# A nanobody against the helix and strand of an RNase H domain

An arginine stands out from a helix on the target, and side chains from the nanobody's binding loops, CDR1, CDR2 and CDR3, gather around it. The target is an RNase H type-1 domain-containing protein from Sphingomonadaceae, and the site runs along that helix into a neighboring strand. Every structure and outcome here is a computed prediction, untested by experiment.

Target sequence: MNKPTSIWFDGGCRPNPGPIEIAVVIGGIADIRRTGEQGDNEDAEWSALLHALDEARQRGLADIILLGDSLSVIRQAQGRQRGRQPWIDRFRTAAASFERVRLRHVGRKQNLAGIALERMHRGY

Starting nanobody: QLQLVESGGGLVQAGGSMRLSCAASGSTIGDVMGWHRQAPGKQRELVAAIYGSYPHYDDSVKGRFTISRDNTKNTVYLQMNSLKVEDTAVYYCARLAVGPDFERYWGQGTQVTVSS

Predicted complex (target, then binder):
């Protein structure tokens, strides 16, 4: 049994609503991209979460901890809050690929994915 | 404690069809139900999952397999068509209970063997 892998995710749009941008951090390495989708900031957060799952699946990870700074998205994904059902449905069926999935909230200043996304916008 | 019991496995010729059933001992409403398989020497892999009415399939079975559920019977089905020798595996019913830690439960498995 391998130890769990922590994966940070964050998404946003500039302008909001607008083109979705996401970041996923695994093993200290950031993957930042424009998804080609349009939406608001919550859509972007969901898109980032799903991309984190897809990246984890492609790497063959079985036990993951997903870390994000949107309480709303995390609570919806966990079944603790109603919300945007199409995103919830996609997340829940995608989660079935893993032996274990945990979702945890982190503050904005502790979200490595959000930090990476901000650095991209500042041109660092 | 929710129990999952698979049935319907066995031997089938390539190109044939088979239907697996998974009976749950209680309600699975609100959970993700699915089928995984494990071939000899390989890791267990997702075949199909369903949440509500939303299915998801592994690319290797898309178009050939259909997952469905009957919530009044607490039963999940996997219809397998156009079977190939590489589909040979032990098939496990799986439940992913939605929550902060997404608890996973497994059935005992049923052997599916596809002969040429």
């Amino acid at each position: 049994m391998n130890k769990p892998t922590s994966i940070w995710f964050d998404g946003g749009c500039r302008p909001n609503p607008g083109p979705i941008e996401i970041a996923v951090v695994i093993g200290g390495i950031a993957d930042i991209r424009r998804t080609g989708e349009q939406g608001d900031n919550e859509d972007a957060e969901w898109s980032a979460l799903l991309h984190a799952l897809d990246e984890a699946r492609q790497r063959g990870l079985a036990d993951i901890i997903l870390l994000g700074d949107s309480l709303s998205v995390i609570r919806q994904a966990q079944g603790r809050q109603r919300g945007r059902q199409p995103w919830i449905d996609r997340f829940r069926t995608a989660a079935a690929s893993f032996e274990r999935v945990r979702l945890r909230h982190v503050g904005r200043k502790q979200n490595l994915a959000g930090i990476a996304l901000e650095r991209m916008h500042r041109g660092y | 404690q929710l129990q999952l019991v698979e049935s319907g496995g066995g031997l089938v010729q390539a190109g044939g069809s088979m239907r697996l059933s998974c009976a749950a001992s209680g309600s699975t409403i609100g959970d993700v139900m699915g089928w995984h398989r494990q071939a000899p020497g390989k890791q267990r892999e997702l075949v199909a999952a369903i949440y509500g009415s939303y299915p998801h399939y592994d690319d290797s079975v898309k178009g050939r397999f259909t997952i469905s559920r009957d919530n009044t019977k607490n039963t999940v089905y996997l219809q397998m068509n156009s079977l190939k020798v590489e589909d040979t595996a032990v098939y496990y019913c799986a439940r992913l209970a939605v929550g902060p830690d997404f608890e996973r439960y497994w059935g005992q498995g049923t052997q599916v063997t596809v002969s040429s």

Residues are numbered sequentially along each chain, without an antibody numbering scheme, which makes that arginine the target's Arg92. Each trial changes the working design, the best binder so far, and is compared with it.

## The CDR3 tip and the CDR2 edge

Trial 1 changes the binder's glycine 99 to proline in CDR3, where the glycine only grazes the target's Gln78. The variant is predicted to bind far worse, and no reliable bound arrangement emerges. Glycine can adopt backbone angles that proline cannot, so the loop may need that freedom here.

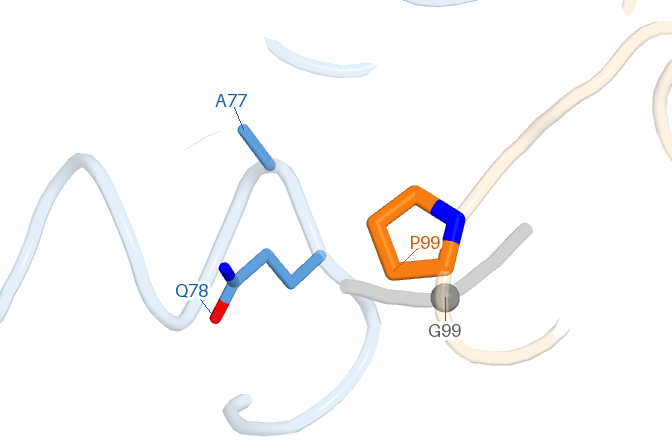
Binder glycine 99 to proline, overlaid on the earlier design's pose, with the old residue in gray, the new one in orange and the target's Ala77 and Gln78 in blue. Only one of the repeated predictions is pictured each time, with dashes for its possible hydrogen bonds; the discussion ignores those that don't recur across predictions.

Trial 2 changes tyrosine 54 to asparagine in CDR2, where the ring rests against the target's Asp89. Predicted affinity decreases sharply, and the binder's placement becomes uncertain. A short amide probably cannot supply the broad surface that the ring lays against the helix.

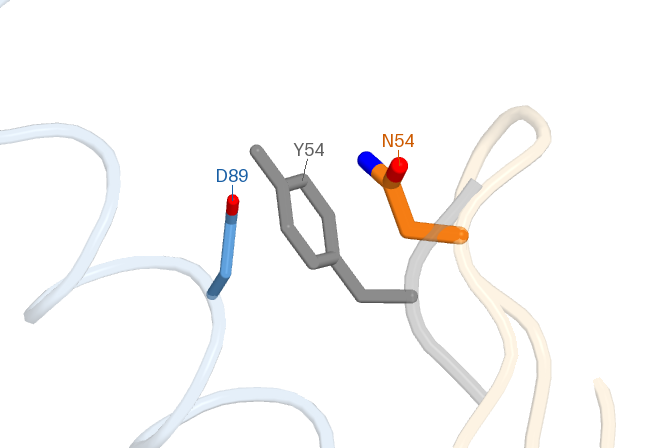
Binder tyrosine 54 to asparagine, beside the target's Asp89.

Trial 3 changes proline 100 to glycine in CDR3. The proline lightly brushes the target's Gln78, Arg102, Leu103 and Arg104. This variant comes out far behind in the prediction, with no convincing fit to the target. Since the proline touches so little, its value may lie in stiffening the loop.

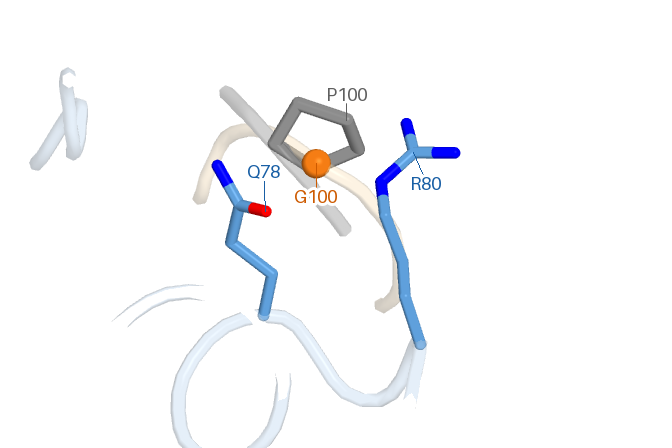
Binder proline 100 to glycine, with the target's Gln78 and Arg80.

Trial 4 changes the binder's phenylalanine 102 to serine. The ring sits among the target's Gln78, Phe91, Val101 and Leu103, a mostly hydrophobic patch where helices meet the strand. The replacement is expected to hurt badly, and the complex cannot be modelled with confidence. Small, polar serine would likely leave the patch uncovered. The starting sequence remains the working design.

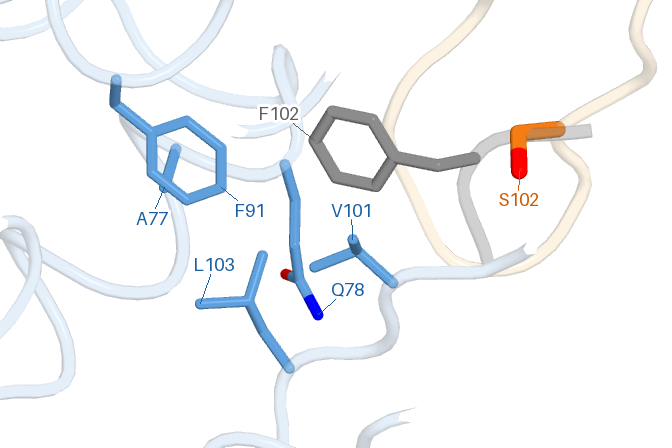
Binder phenylalanine 102 to serine, among the target's Ala77, Gln78, Phe91, Val101 and Leu103.

## Where the helix turns into the strand

Trial 5 changes the binder's arginine 104 to glutamine. This CDR3 arginine hydrogen-bonds to the target's backbone at Ala96 and Phe98. The variant is predicted to bind better and becomes the working design.

The glutamine keeps the bond to Ala96, lies against the target's Glu99 and forms a backbone-to-backbone hydrogen bond with it. Elsewhere, binder Ala49 meets target Thr93, the backbone of binder Pro100 bonds to target Gln78, and binder Phe102 pairs its backbone with target Val101. A shorter side chain may let CDR3 settle alongside the strand, much as neighboring strands do in a sheet.

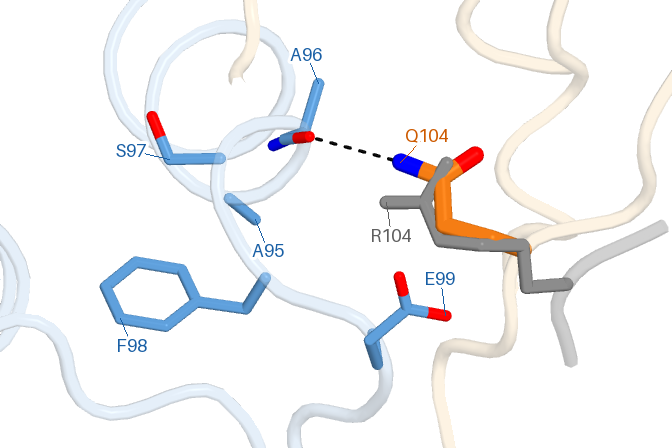
Binder arginine 104 to glutamine, along the target's Ala95 through Glu99.

Trial 6 changes glutamate 103 to arginine in CDR3, where the glutamate has only glancing contact with the target's Glu99 and Arg100. Predicted affinity increases, and the replacement is carried forward.

The new arginine lies against the target's Arg100 despite their like charges. Meanwhile, binder Pro100 loses its bond to target Gln78, and binder Asp101 loses a salt bridge to target Arg104. Arginines can stack, and removing a negative charge near the target's Glu99 might be useful, but the contacts do not clearly explain the gain.

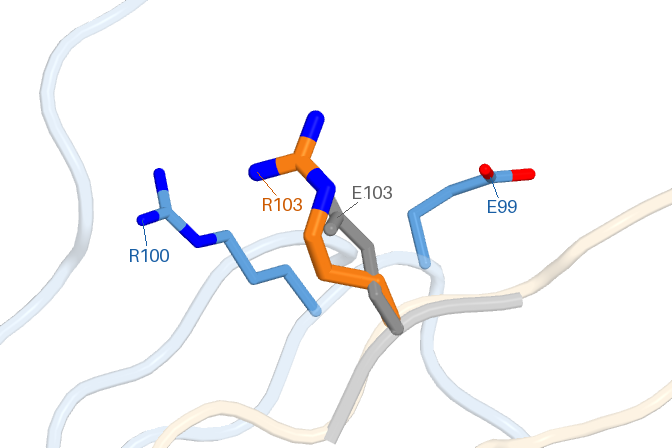
Binder glutamate 103 to arginine, near the target's Glu99 and Arg100.

Trial 7 combines histidine 56 to asparagine in CDR2 with glutamine 104 to methionine in CDR3. The histidine touches the target's Thr93. The glutamine, in the current model, bonds to the target's backbone at Ala96, Phe98 and Glu99, and leans on Glu99. The pair comes out ahead in the prediction, and both join the working design.

Binder Asn56 still touches Thr93. Binder Met104 keeps the backbone pairing with Glu99 and presses against Ala96 and Glu99, while binder Trp106 loses a hydrogen bond to Glu99. Flexible, nonpolar methionine may suit the alanine at the helix end, though neither replacement can be credited alone.

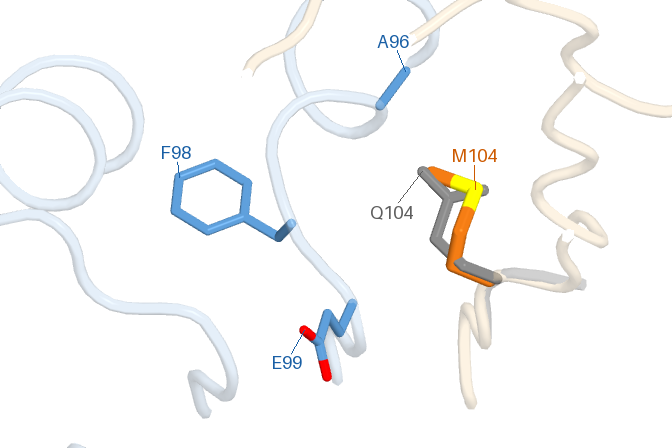
Binder glutamine 104 to methionine, with the target's Ala96, Phe98 and Glu99.

## Between the target's Arg92 and the strand

Trial 8 makes the CDR3 replacements valine 98 to isoleucine and phenylalanine 102 to serine. The valine touches the target's Arg92. The phenylalanine now contacts the target's Ala77, Gln78, Phe91, Val101 and Leu103, and pairs with Val101 through its backbone. The variant is predicted to bind far worse and has no dependable position on the target. Serine is the likelier cause, having had the same effect alone in trial 4.

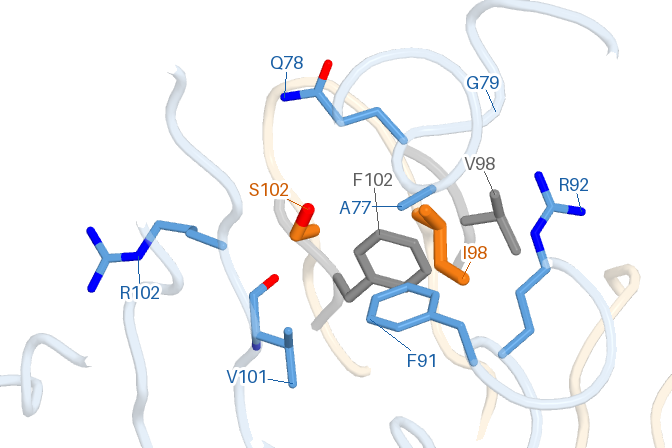
Binder valine 98 to isoleucine and phenylalanine 102 to serine, with target residues including Gln78, Phe91, Arg92 and Val101.

Trial 9 changes the binder's phenylalanine 102 to leucine, in the same patch around the target's Phe91. Predicted affinity is about the same, so the working design keeps phenylalanine. Leucine retains the packing and backbone bond with target Val101 but gives up the ring's other contacts, and binder Gly99 gains a backbone bond with target Gln78. A sizeable hydrophobic side chain seems to be enough here, even without a ring.

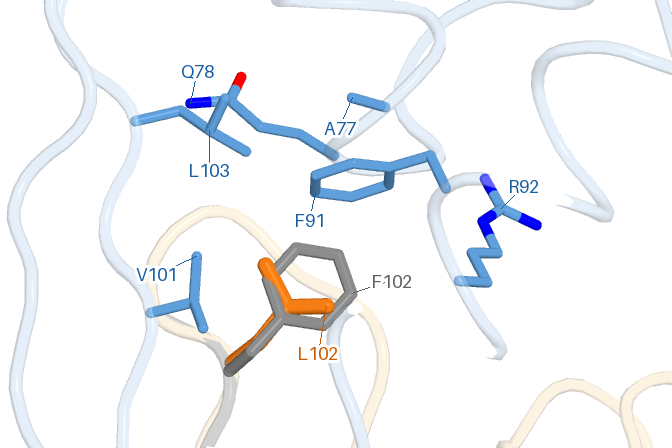
Binder phenylalanine 102 to leucine, among the target's Ala77, Gln78, Phe91, Arg92, Val101 and Leu103.

Trial 10 changes the binder's valine 98 to isoleucine alone, at its contact with the target's Arg92. It comes out level in the prediction and is not kept. Isoleucine touches the same arginine, and binder Asp101 gains contact with target Arg100. There appears to be room for the extra carbon, which further implicates serine in trial 8.

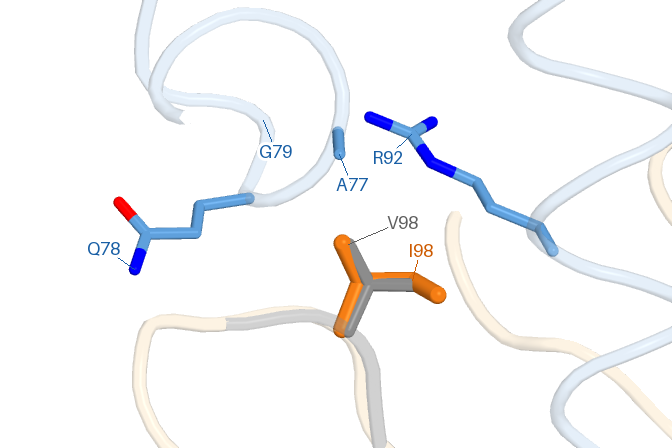
Binder valine 98 to isoleucine, with the target's Ala77, Gln78, Gly79 and Arg92.

Trial 11 changes the binder's phenylalanine 102 to tyrosine, adding a hydroxyl to the ring that contacts the target's Ala77, Gln78, Phe91, Val101 and Leu103. The replacement is expected to help, and it enters the working design.

Tyrosine stays against Phe91, Val101 and Leu103 and preserves the backbone pairing. It also touches the target's Arg92 and hydrogen-bonds both to that arginine and to the backbone of Ala77. Nearby, binder Pro100 now rests on target Gln78 and pairs its backbone with target Leu103. The likely advantage is that the hydroxyl finds polar partners at the rim while the ring still covers the hydrophobic center.

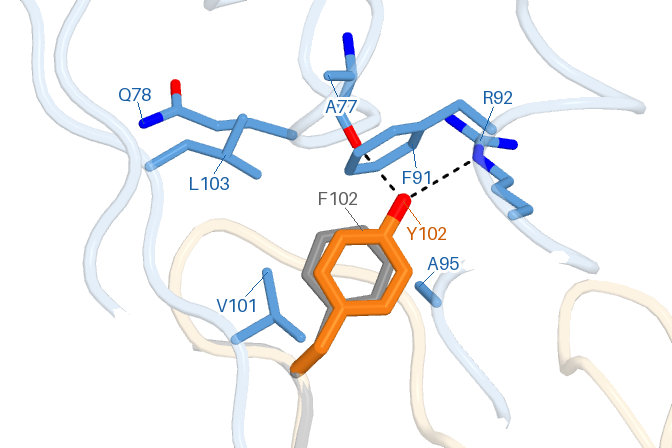
Binder phenylalanine 102 to tyrosine, with target residues including Ala77, Phe91, Arg92, Val101 and Leu103.

Trial 12 changes the binder's aspartate 101 to valine. The aspartate now forms a salt bridge with the target's Arg100 and lies against its Arg102. Predicted affinity hardly moves, and aspartate stays. Valine touches both arginines, binder Tyr102 gains contact with target Ala95, and binder Arg103 loses its packing with target Arg100. New nonpolar contact may offset the lost salt bridge.

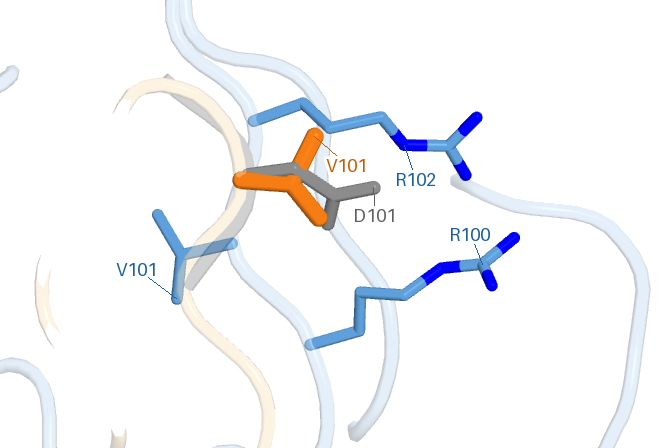
Binder aspartate 101 to valine, beside the target's Arg100, Val101 and Arg102.

Trial 13 changes the binder's tyrosine 102 to serine. The tyrosine covers the target's hydrophobic patch and bonds to its Ala77 and Arg92. Predicted affinity decreases steeply, leaving no trustworthy model of the complex, and tyrosine is retained. A hydroxyl apparently offers little without the ring that fills the space and carries it to its partners.

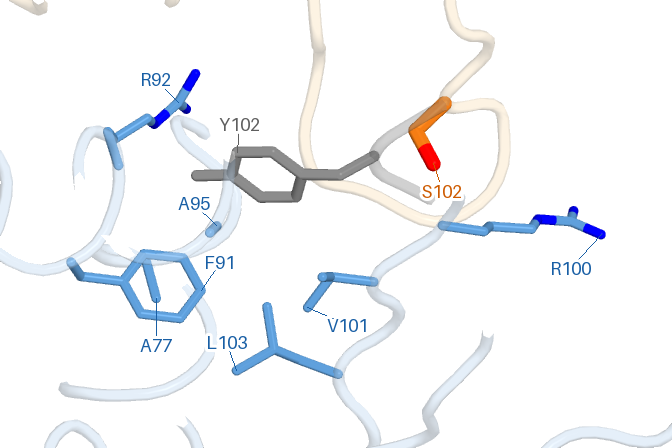
Binder tyrosine 102 to serine, with target residues including Ala77, Phe91, Arg92, Val101 and Leu103.

## Along the face of the helix

Trial 14 pairs leucine 96 to phenylalanine with arginine 103 to glutamine, both in CDR3. The leucine touches the target's Ala95 and Ala96, and the arginine lies against its Arg100. The variant is predicted to bind worse, and neither replacement is kept.

The phenylalanine touches both alanines and reaches target Val101. The glutamine stays against Arg100 and hydrogen-bonds to it, and binder Asn56 gains a bond to the backbone of target Thr93. These contacts look favorable and do not explain the loss, which could come from either replacement or both.

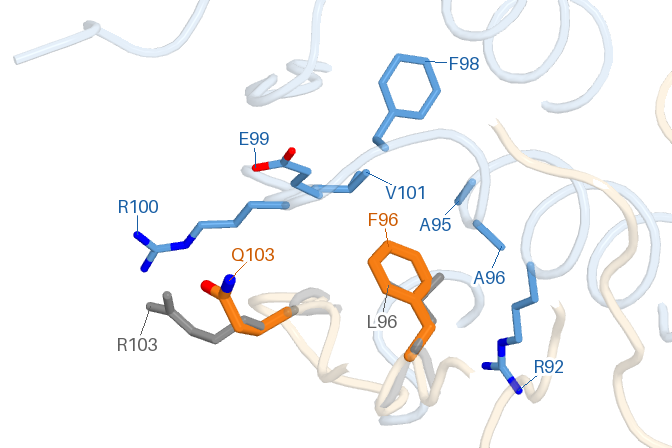
Binder leucine 96 to phenylalanine and arginine 103 to glutamine, with target residues including Ala95, Ala96, Arg100 and Val101.

Trial 15 changes isoleucine 50 to aspartate in CDR2, where the isoleucine scarcely reaches the target's Thr93. It comes out far behind in the prediction and is dropped.

The aspartate makes no consistent contact with the target. The binder's Ser53, Asp101 and Tyr102 gain contacts with the target's Asp89, Arg100 and Ala77, respectively. However, binder His36 loses its hydrogen bond to the backbone of target Ala96, and binder Leu46 and Ala49 lose contact with target Ser97 and Thr93. Isoleucine may support the nanobody's own fold, so that a charge here shifts the surface facing the helix.

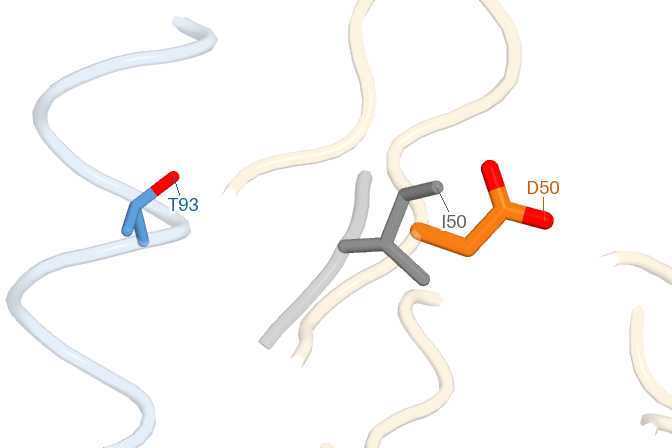
Binder isoleucine 50 to aspartate, with the target's Thr93.

Trial 16 changes the binder's tyrosine 54 to phenylalanine. The tyrosine now rests on the target's Asp89, Arg90 and Thr93. The variant is predicted to bind about equally well, and the working design is unchanged. Phenylalanine makes the same contacts. Together with the asparagine in trial 2, this suggests that the ring matters here and the hydroxyl is dispensable.

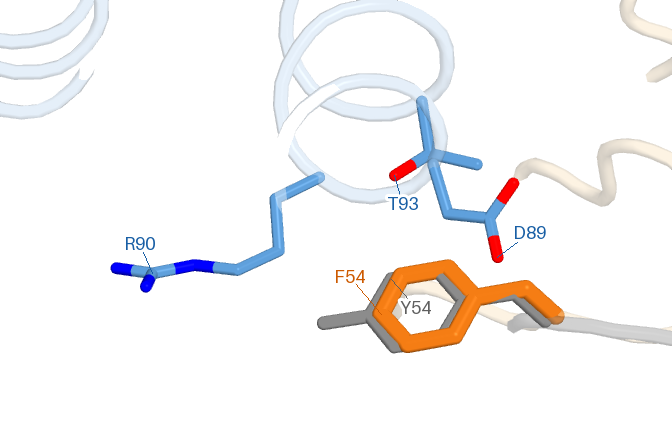
Binder tyrosine 54 to phenylalanine, beside the target's Asp89, Arg90 and Thr93.

Trial 17 changes the binder's tyrosine 102 to glutamate. The tyrosine bonds to the target's Arg92 and Ala77 and sits against its Phe91, Val101 and Leu103. The replacement is expected to hurt greatly, gives no credible bound structure and is not kept. Glutamate could in principle pair with Arg92, but burying a charge among hydrophobic residues probably costs much more than that would return.

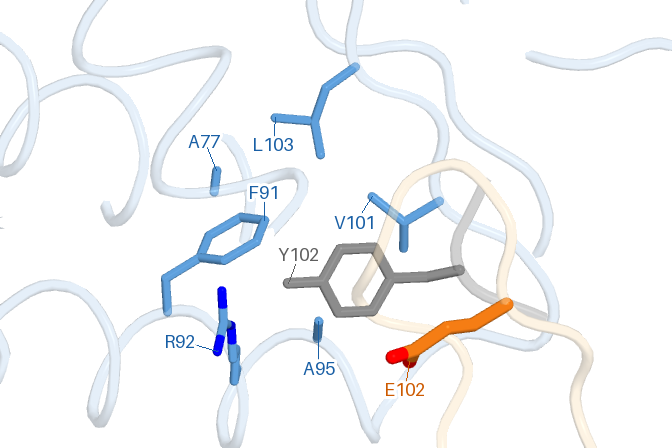
Binder tyrosine 102 to glutamate, overlaid on the earlier design's pose, with the target's Ala77, Phe91, Arg92, Ala95, Val101 and Leu103.

## The whole interface

The best design is the one from trial 11, which has a confidently modelled interface and is predicted to bind far better than the start. Its net replacements are histidine 56 to asparagine, phenylalanine 102 to tyrosine, glutamate 103 to arginine and arginine 104 to methionine.

Final nanobody: QLQLVESGGGLVQAGGSMRLSCAASGSTIGDVMGWHRQAPGKQRELVAAIYGSYPNYDDSVKGRFTISRDNTKNTVYLQMNSLKVEDTAVYYCARLAVGPDYRMYWGQGTQVTVSS

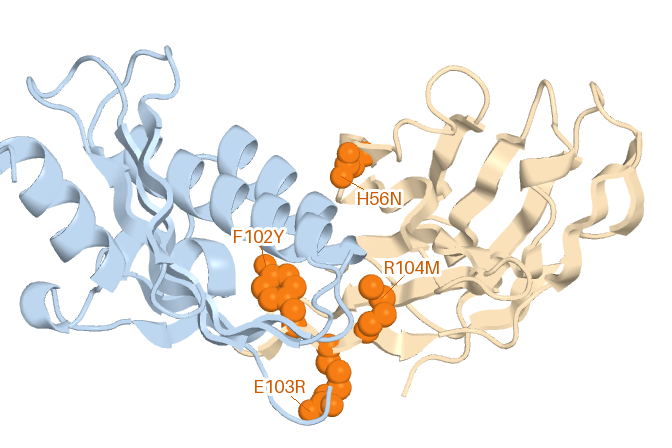
The whole final complex, with the target in pale blue, the binder in pale orange and the side chains that differ from the start as orange spheres.

The predictions favor a large, uncharged side chain at binder position 102, over the target's Phe91, Val101 and Leu103. Tyrosine does best of those tried, probably because it also bonds to the target's Ala77 and Arg92, with phenylalanine and leucine behind it. Around this anchor, the favored CDR3 pairs its backbone with the target's Glu99, Val101 and Leu103. It keeps its own Gly99 and Pro100, with arginine at 103 and an uncharged residue at 104, either glutamine or methionine (tried only alongside Asn56). Binder position 98 accepts valine or isoleucine, and 101 accepts aspartate or valine.

Along the helix, the predictions favor an aromatic ring at binder position 54 and the original isoleucine at 50. The binder's Val32 and Tyr51 also meet the target's Arg92, though no trial varies them. The replacements predicted to cost the most, and so the ones to avoid in the binder, are serine or glutamate at 102, asparagine at 54, aspartate at 50, proline at 99 and glycine at 100.